Designing a minibinder against tRNA (guanine-N(7)-)-methyltransferase

The target was tRNA (guanine-N(7)-)-methyltransferase from Gammaproteobacteria.

Target sequence: MTINNEERIKSFVARKGRLTKSQAVGLNQLDRFSFNADHIDLENKSVYLEVGFGMGDGLIEMAKLFPDVLFIGAEVYPCGVGHLIDRCIKENISNILIFHDDVYKLLPQLHRSSLSQIQIFFPDPWHKRKHQKRRLINKSFLDHVIPLLISGGRVHVVTDWADYDKSLNTLFKSVNILKRISYSRPFYRSKTKYEKRGLGLGHKIFEHIYVKI

Starting binder: MDELLKKLEELFEEYEDPELKQDFFKFLRERGLDPLKVESPEKIPDEYREELEEFIEEERRRRRRR

The two are predicted to dock like this:
Amino acid sequence: MTINNEERIKSFVARKGRLTKSQAVGLNQLDRFSFNADHIDLENKSVYLEVGFGMGDGLIEMAKLFPDVLFIGAEVYPCGVGHLIDRCIKENISNILIFHDDVYKLLPQLHRSSLSQIQIFFPDPWHKRKHQKRRLINKSFLDHVIPLLISGGRVHVVTDWADYDKSLNTLFKSVNILKRISYSRPFYRSKTKYEKRGLGLGHKIFEHIYVKI
Amino acid sequence: MDELLKKLEELFEEYEDPELKQDFFKFLRERGLDPLKVESPEKIPDEYREELEEFIEEERRRRRRR
């Protein structure tokens, strides 16, 4: 097998769900929020990247709590992008930029040592064994993102799948430059509706926070 | 500190008030603690136990008066 076969395996499904009217209006405003490497000075900012922000409600809450942090959100799901933009306009959020494509197209556009944190909340678990190669968080992903982190920068991953948690534990043990510093939900991350519902059903949430030494 | 942090979490869940979390982050910043770096409850120094208890009590009183 060649590198070309591996490069064609995507960690996401291209969803084309029906847009609500507000999501479509939001998506039409994408240019106002689009990340543009040519026009962004990141050197004097604390910058957070969220990969796969979904509908973006959690990202909005963080942006409100930390107006001095610049957030970059990468999401392929048009409904989520449209929803996030609509909320940003209505709530006057100005510290979020959006990359509406595969995050692997964003990563080369980011400068080395420019990110304070990379966060991935509830990535698709691809729980069937034959599909686990599609998991976002693997050695290749970490090889791409670790150089983008500042010294002391963080990786924050959350999953509700025990098998994925086990894979993450094995993976991160093999990466000496990242040290795990927490197993608990930090104050800045609120529980989502799905998270609360799962906890009520006895599901576990696996919180992973690592610091780049 | 475990019981105090449990009370704090209960306060957050009981009221679901965005301003409460902002007030808590202000409490942390006033004491030189970065809310983004206090990644677990154990990172709040023990010397702030009484102040944290007072914060929780005061925020409960404020919410009950609304």

None of these binders was made or tested, and all the structures and binding effects are predictions.

1. The predicted effect of F12->N and F24->Y, in the binder's first and second helices, was weaker binding than in the starting design, our incumbent. N12 touched target F187 more than F12 had, and Y24 kept its contact with that ring, while binder P41 lost its own. Both substitutions added polarity beside a hydrophobic side chain, which may have been the cost. Neither was kept.

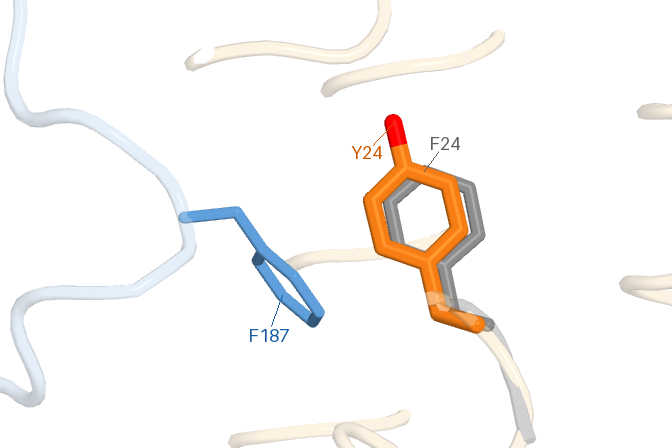
F24->Y is shown beside target F187, with the old side chain in gray, the new one in orange and the target in blue. These views use one predicted model apiece and draw its polar contacts as dashes; the text counts only contacts that most of the models share.

2. For the variant with F25->Y and K37->R, predicted affinity was lower than the incumbent's. In helix 2, F25 had nestled among target L65, F66, F187 and Y188. Tyrosine gained a hydrogen bond to the F187 backbone but lost Y188. In the binder's loop after that helix, R37 put its positive charge close to target R154. Repulsion or a hydroxyl in a greasy site could explain the result, and both substitutions were dropped.

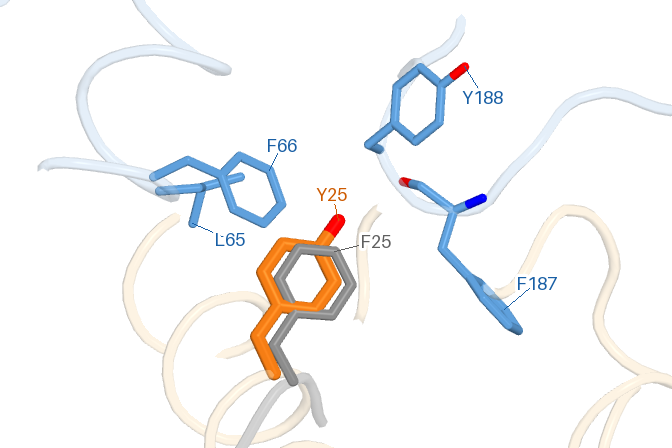
F25->Y is shown with target L65, F66, F187 and Y188.

3. The binder bearing L5->S and E13->D, both in helix 1, was predicted to stick to the target better than the incumbent. Position 5 had no steady contact with the target before or after, and the shorter D13 kept the salt bridge that E13 had made to target K191. The contacts therefore left the gain unexplained. This design became the incumbent.

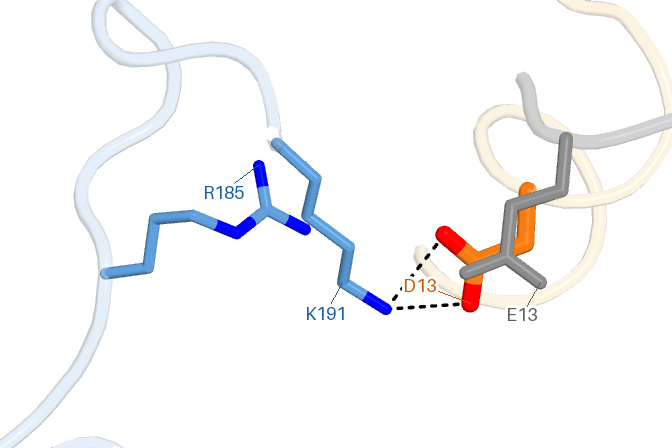
E13->D is shown with target R185 and K191.

4. Following Q22->K and E39->F, the modelled complex was more stable. Position 22, in helix 2, only grazed target L65 either way. In the loop, E39 had formed a salt bridge with target R154 and touched P186. Phenylalanine gave up that bridge but spread across I181, S182, P186, Y188 and I209, keeping the backbone hydrogen bond to F187. Covering this largely hydrophobic patch plausibly helped, though the substitutions were not tried separately. Both were carried forward.

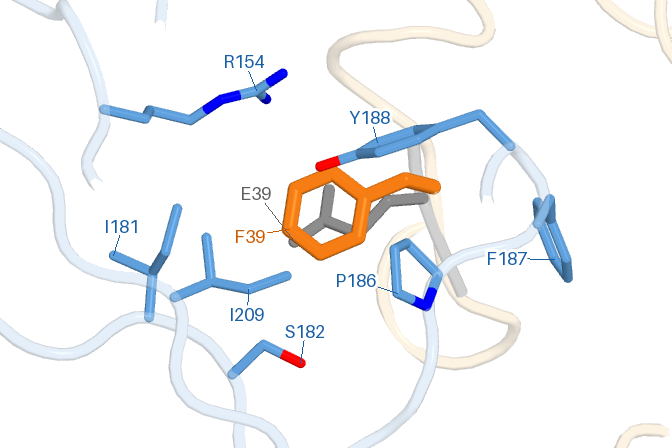
E39->F is shown with target R154, I181, S182, P186, F187, Y188 and I209.

5. The pair S40->D and E57->K was worth a look, because it greatly impaired predicted binding. In the loop, S40 had brushed target F187, whereas D40 brushed I181, S182 and S184, and its neighbor F39 lost touch with target I209. Position 57, in helix 3, made no steady contact in either form. Aspartate may have unsettled the loop, although the distant charge reversal could also have mattered. The incumbent stayed.

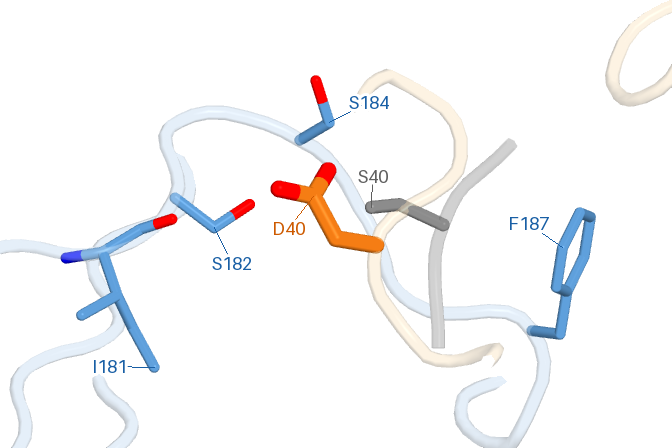
S40->D is shown with target I181, S182, S184 and F187.

6. With K22->N and P35->I in place, predicted binding fell sharply. N22 only skimmed target K64 and L65, and I35 rested against target F66 as the loop proline had. But the binder shifted, making some new contacts while losing the salt bridges from its D13 and E16 to target K191 and K196. Proline's rigid ring may have held the loop in shape as isoleucine could not. We kept the incumbent.

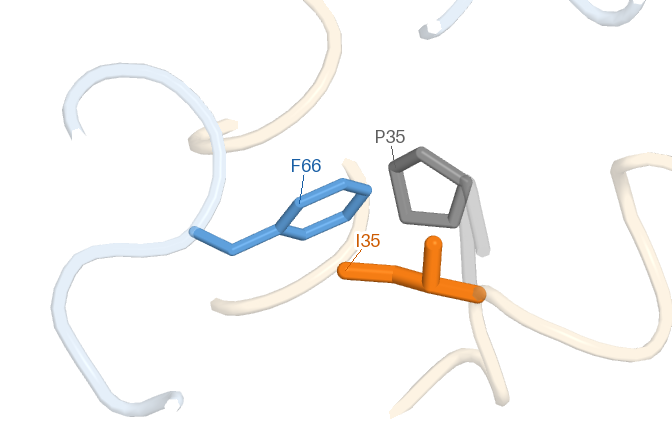
P35->I is shown beside target F66.

7. The expected effect of L8->E and L36->Y was much weaker binding. L8, in helix 1, had leaned on target F187, while the loop's L36 had fitted among target Y48, F66 and Y188. The variant could not be placed reliably, so its contacts were unknown. A charge beside F187 or a bulky ring in the leucine's niche would each be a plausible cause. Both leucines stayed.

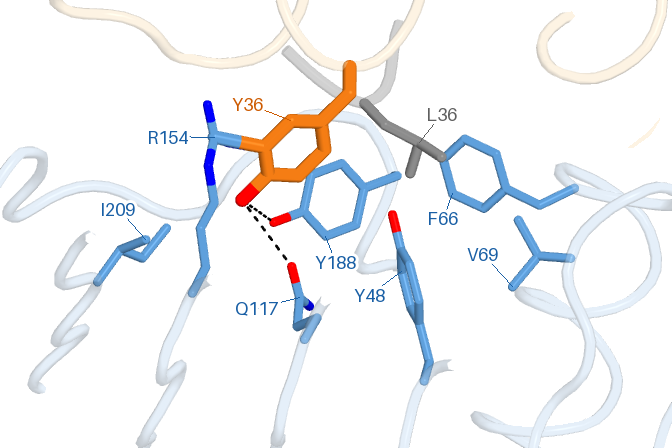
L36->Y is shown with target Y48, F66, V69, Q117, R154, Y188 and I209.

8. For the variant with F12->W and F25->L, predicted affinity was far below the incumbent's. W12 pressed on target F187, which F12 had hardly reached, and L25 kept L65, F66 and F187 but not Y188. The binder moved, and its L8, P35 and L36 lost contact with target F187, F66 and Y48, respectively. Added bulk at 12 and a smaller side chain at 25 may have tilted it. Neither was adopted.

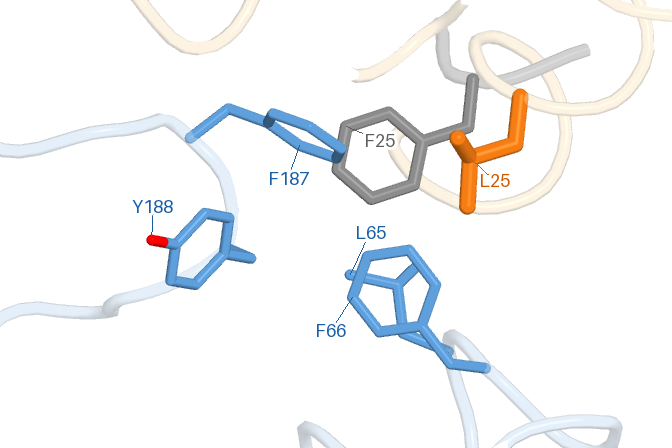
F25->L is shown with target L65, F66, F187 and Y188.

9. The binder bearing F39->L and I44->N was predicted to hold the target far less well than the incumbent. No dependable arrangement of the complex emerged. The substitutions had shrunk the loop side chain covering target P186, Y188 and I209, and made polar the isoleucine lying against target F187. Either could have eroded the hydrophobic contact, and both were discarded.

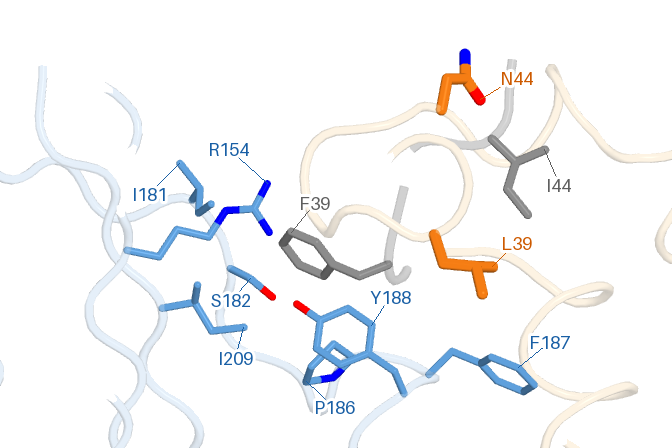
F39->L and I44->N are shown with target R154, I181, S182, P186, F187, Y188 and I209.

10. Following P41->L and I44->V, the complex was predicted to be much less stable. Both loop residues had touched target F187, and the variant's position on the target was uncertain. Since the new side chains were still hydrophobic, shape seemed the likelier issue: leucine may have been too large at 41, or valine too short at 44. The incumbent remained.

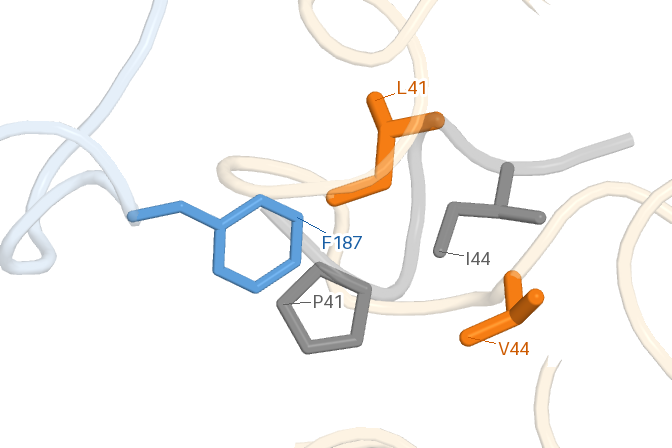
P41->L and I44->V are shown beside target F187, with the variant laid onto the earlier design's pose.

11. The combination of K37->D and F39->Q deserved a look, as it badly impaired predicted binding. K37 had made only glancing contact with target R154, so an aspartate might have offered that arginine a partner. Yet no trustworthy binding mode appeared. Glutamine also removed the ring covering the patch around target P186, and I could not separate the two effects. Neither went forward.

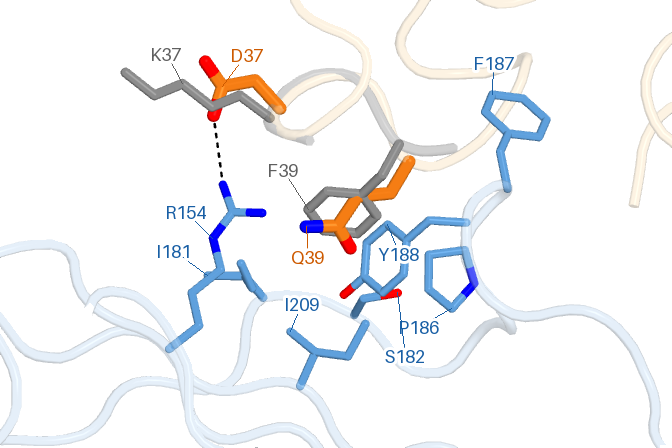
K37->D and F39->Q are shown with target R154, I181, S182, P186, F187, Y188 and I209.

12. With K21->F and F39->E in place, predicted binding dropped steeply. In helix 2, K21 had lain against target L65 and donated hydrogen bonds to S190 and the F187 backbone, bonds a phenylalanine side chain cannot make. The variant had no reliable placement. Because earlier designs had docked with E39, I suspected the loss of the lysine more. The incumbent was retained.

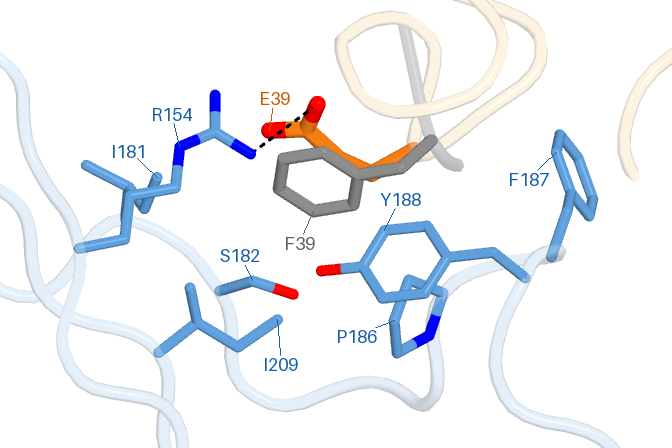
F39->E is shown with target R154, I181, S182, P186, F187, Y188 and I209.

13. The computed effect of E16->D and F39->D was that binding got neither stronger nor weaker. In the loop after helix 1, D16 scarcely reached target K196, with which E16 had formed a salt bridge. D39 lost I181, S182 and I209, but kept P186, Y188 and the backbone bond to F187, and it paired with R154. That salt bridge may have offset the missing ring, even with binder K43 now near the same arginine. The incumbent stayed.

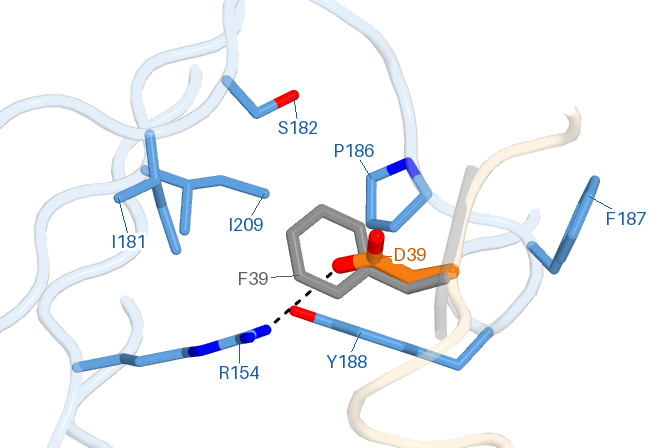
F39->D is shown with target R154, I181, S182, P186, F187, Y188 and I209.

14. For the variant with F25->W and F39->Q, expected affinity was much lower than the incumbent's. The complex could not be modelled with confidence. Tryptophan may have overfilled the site between target L65, F66 and F187, while glutamine offered neither a ring for the patch around P186 nor a negative charge for R154. Both phenylalanines were kept.

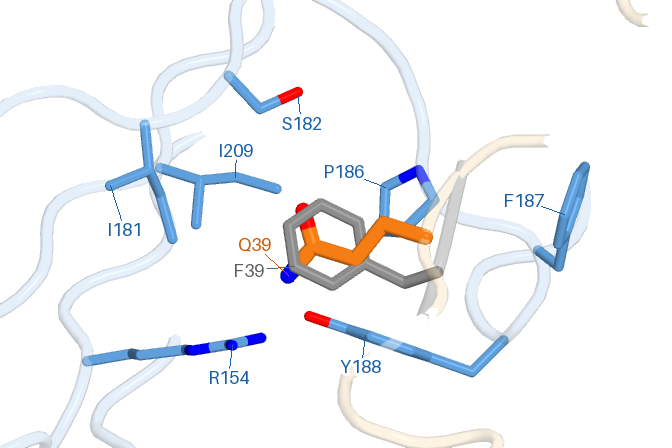
F39->Q is shown with target R154, I181, S182, P186, F187, Y188 and I209.

15. The binder bearing D13->E and S40->Q was predicted to stick far worse than the incumbent. D13 had formed salt bridges with target R185 and K191, and S40 had only grazed F187. The variant's contacts could not be established. Glutamate at 13 had reached K191 in the starting design, so my suspicion fell more on the larger side chain at 40. Both were set aside.

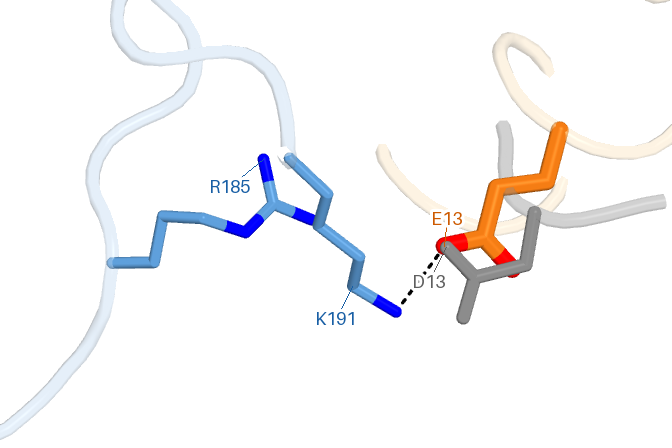
D13->E is shown with target R185 and K191.

16. Following E16->D and P41->A, the modelled complex was more stable. D16 again gave up the salt bridge to target K196, and A41 touched target F187 more lightly than proline had. These reduced contacts did not explain the gain. Alanine might have let the loop settle differently, but neither substitution was ever tried alone. This variant became the incumbent.

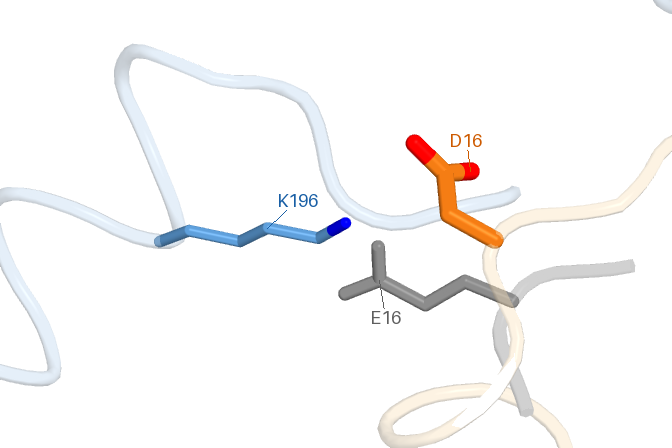
E16->D is shown beside target K196.

17. The pair F24->A and S40->T merited a look, because it severely impaired predicted binding. F24 had set its ring against target F187, and alanine removed that ring, while threonine added a branch to the loop residue just brushing F187. The model gave no dependable complex. Lost aromatic contact was a plausible cause, though every variant altered at 40 had fared badly. Neither was kept.

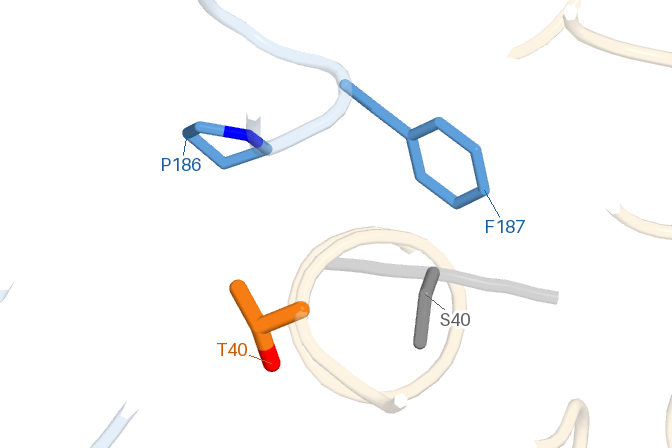
S40->T is shown with target P186 and F187, with the variant laid onto the earlier design's pose.

The best design was thus the one from round 16, carrying L5->S, E13->D, E16->D, Q22->K, E39->F and P41->A. Its interface was modelled with confidence, and it was predicted to bind far better than the starting design.

Final binder: MDELSKKLEELFDEYDDPELKKDFFKFLRERGLDPLKVFSAEKIPDEYREELEEFIEEERRRRRRR

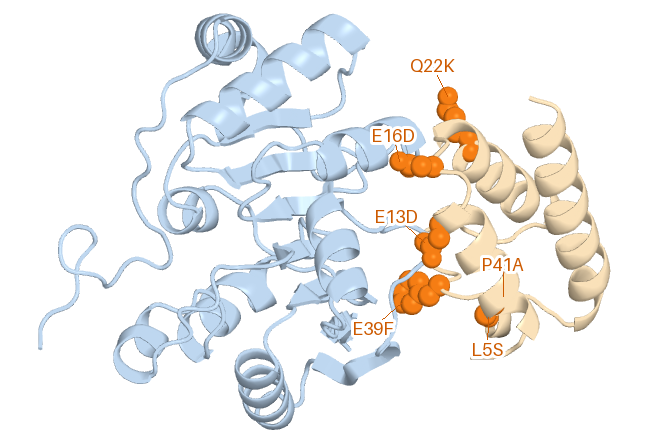
The final complex is shown with the target in pale blue, the binder in pale orange and the side chains that differ from the start as orange spheres.

So what did this target want? The predictions favored a closely fitted hydrophobic surface around its F187 and the nearby L65 and F66. Binder L8, F24 and F25 met F187, with F25 also reaching L65 and F66. P35 rested on F66, and L36 sat among Y48, F66 and Y188. At binder position 39, they favored phenylalanine over the patch formed by target I181, P186, Y188 and I209, with aspartate paired to R154 as a possible alternative. Both kept the backbone hydrogen bond to F187.

Around that core, the predictions favored polar side chains with definite partners: binder K21 donating hydrogen bonds to target S190 and the F187 backbone, and D13 pairing with K191. Binder R29 also bonded to the backbone of target L65, while the salt bridge to K196 appeared dispensable.

Since the substitutions always came in pairs, the warnings were tentative. The predictions argued against adding polarity around target F187, replacing binder F25, P35 or I44, enlarging L36 or S40, and stripping K21 of its hydrogen bonds. At 41, they favored a compact alanine over leucine. On the whole, they rewarded side chains of the right size and shape more than simply greasier ones.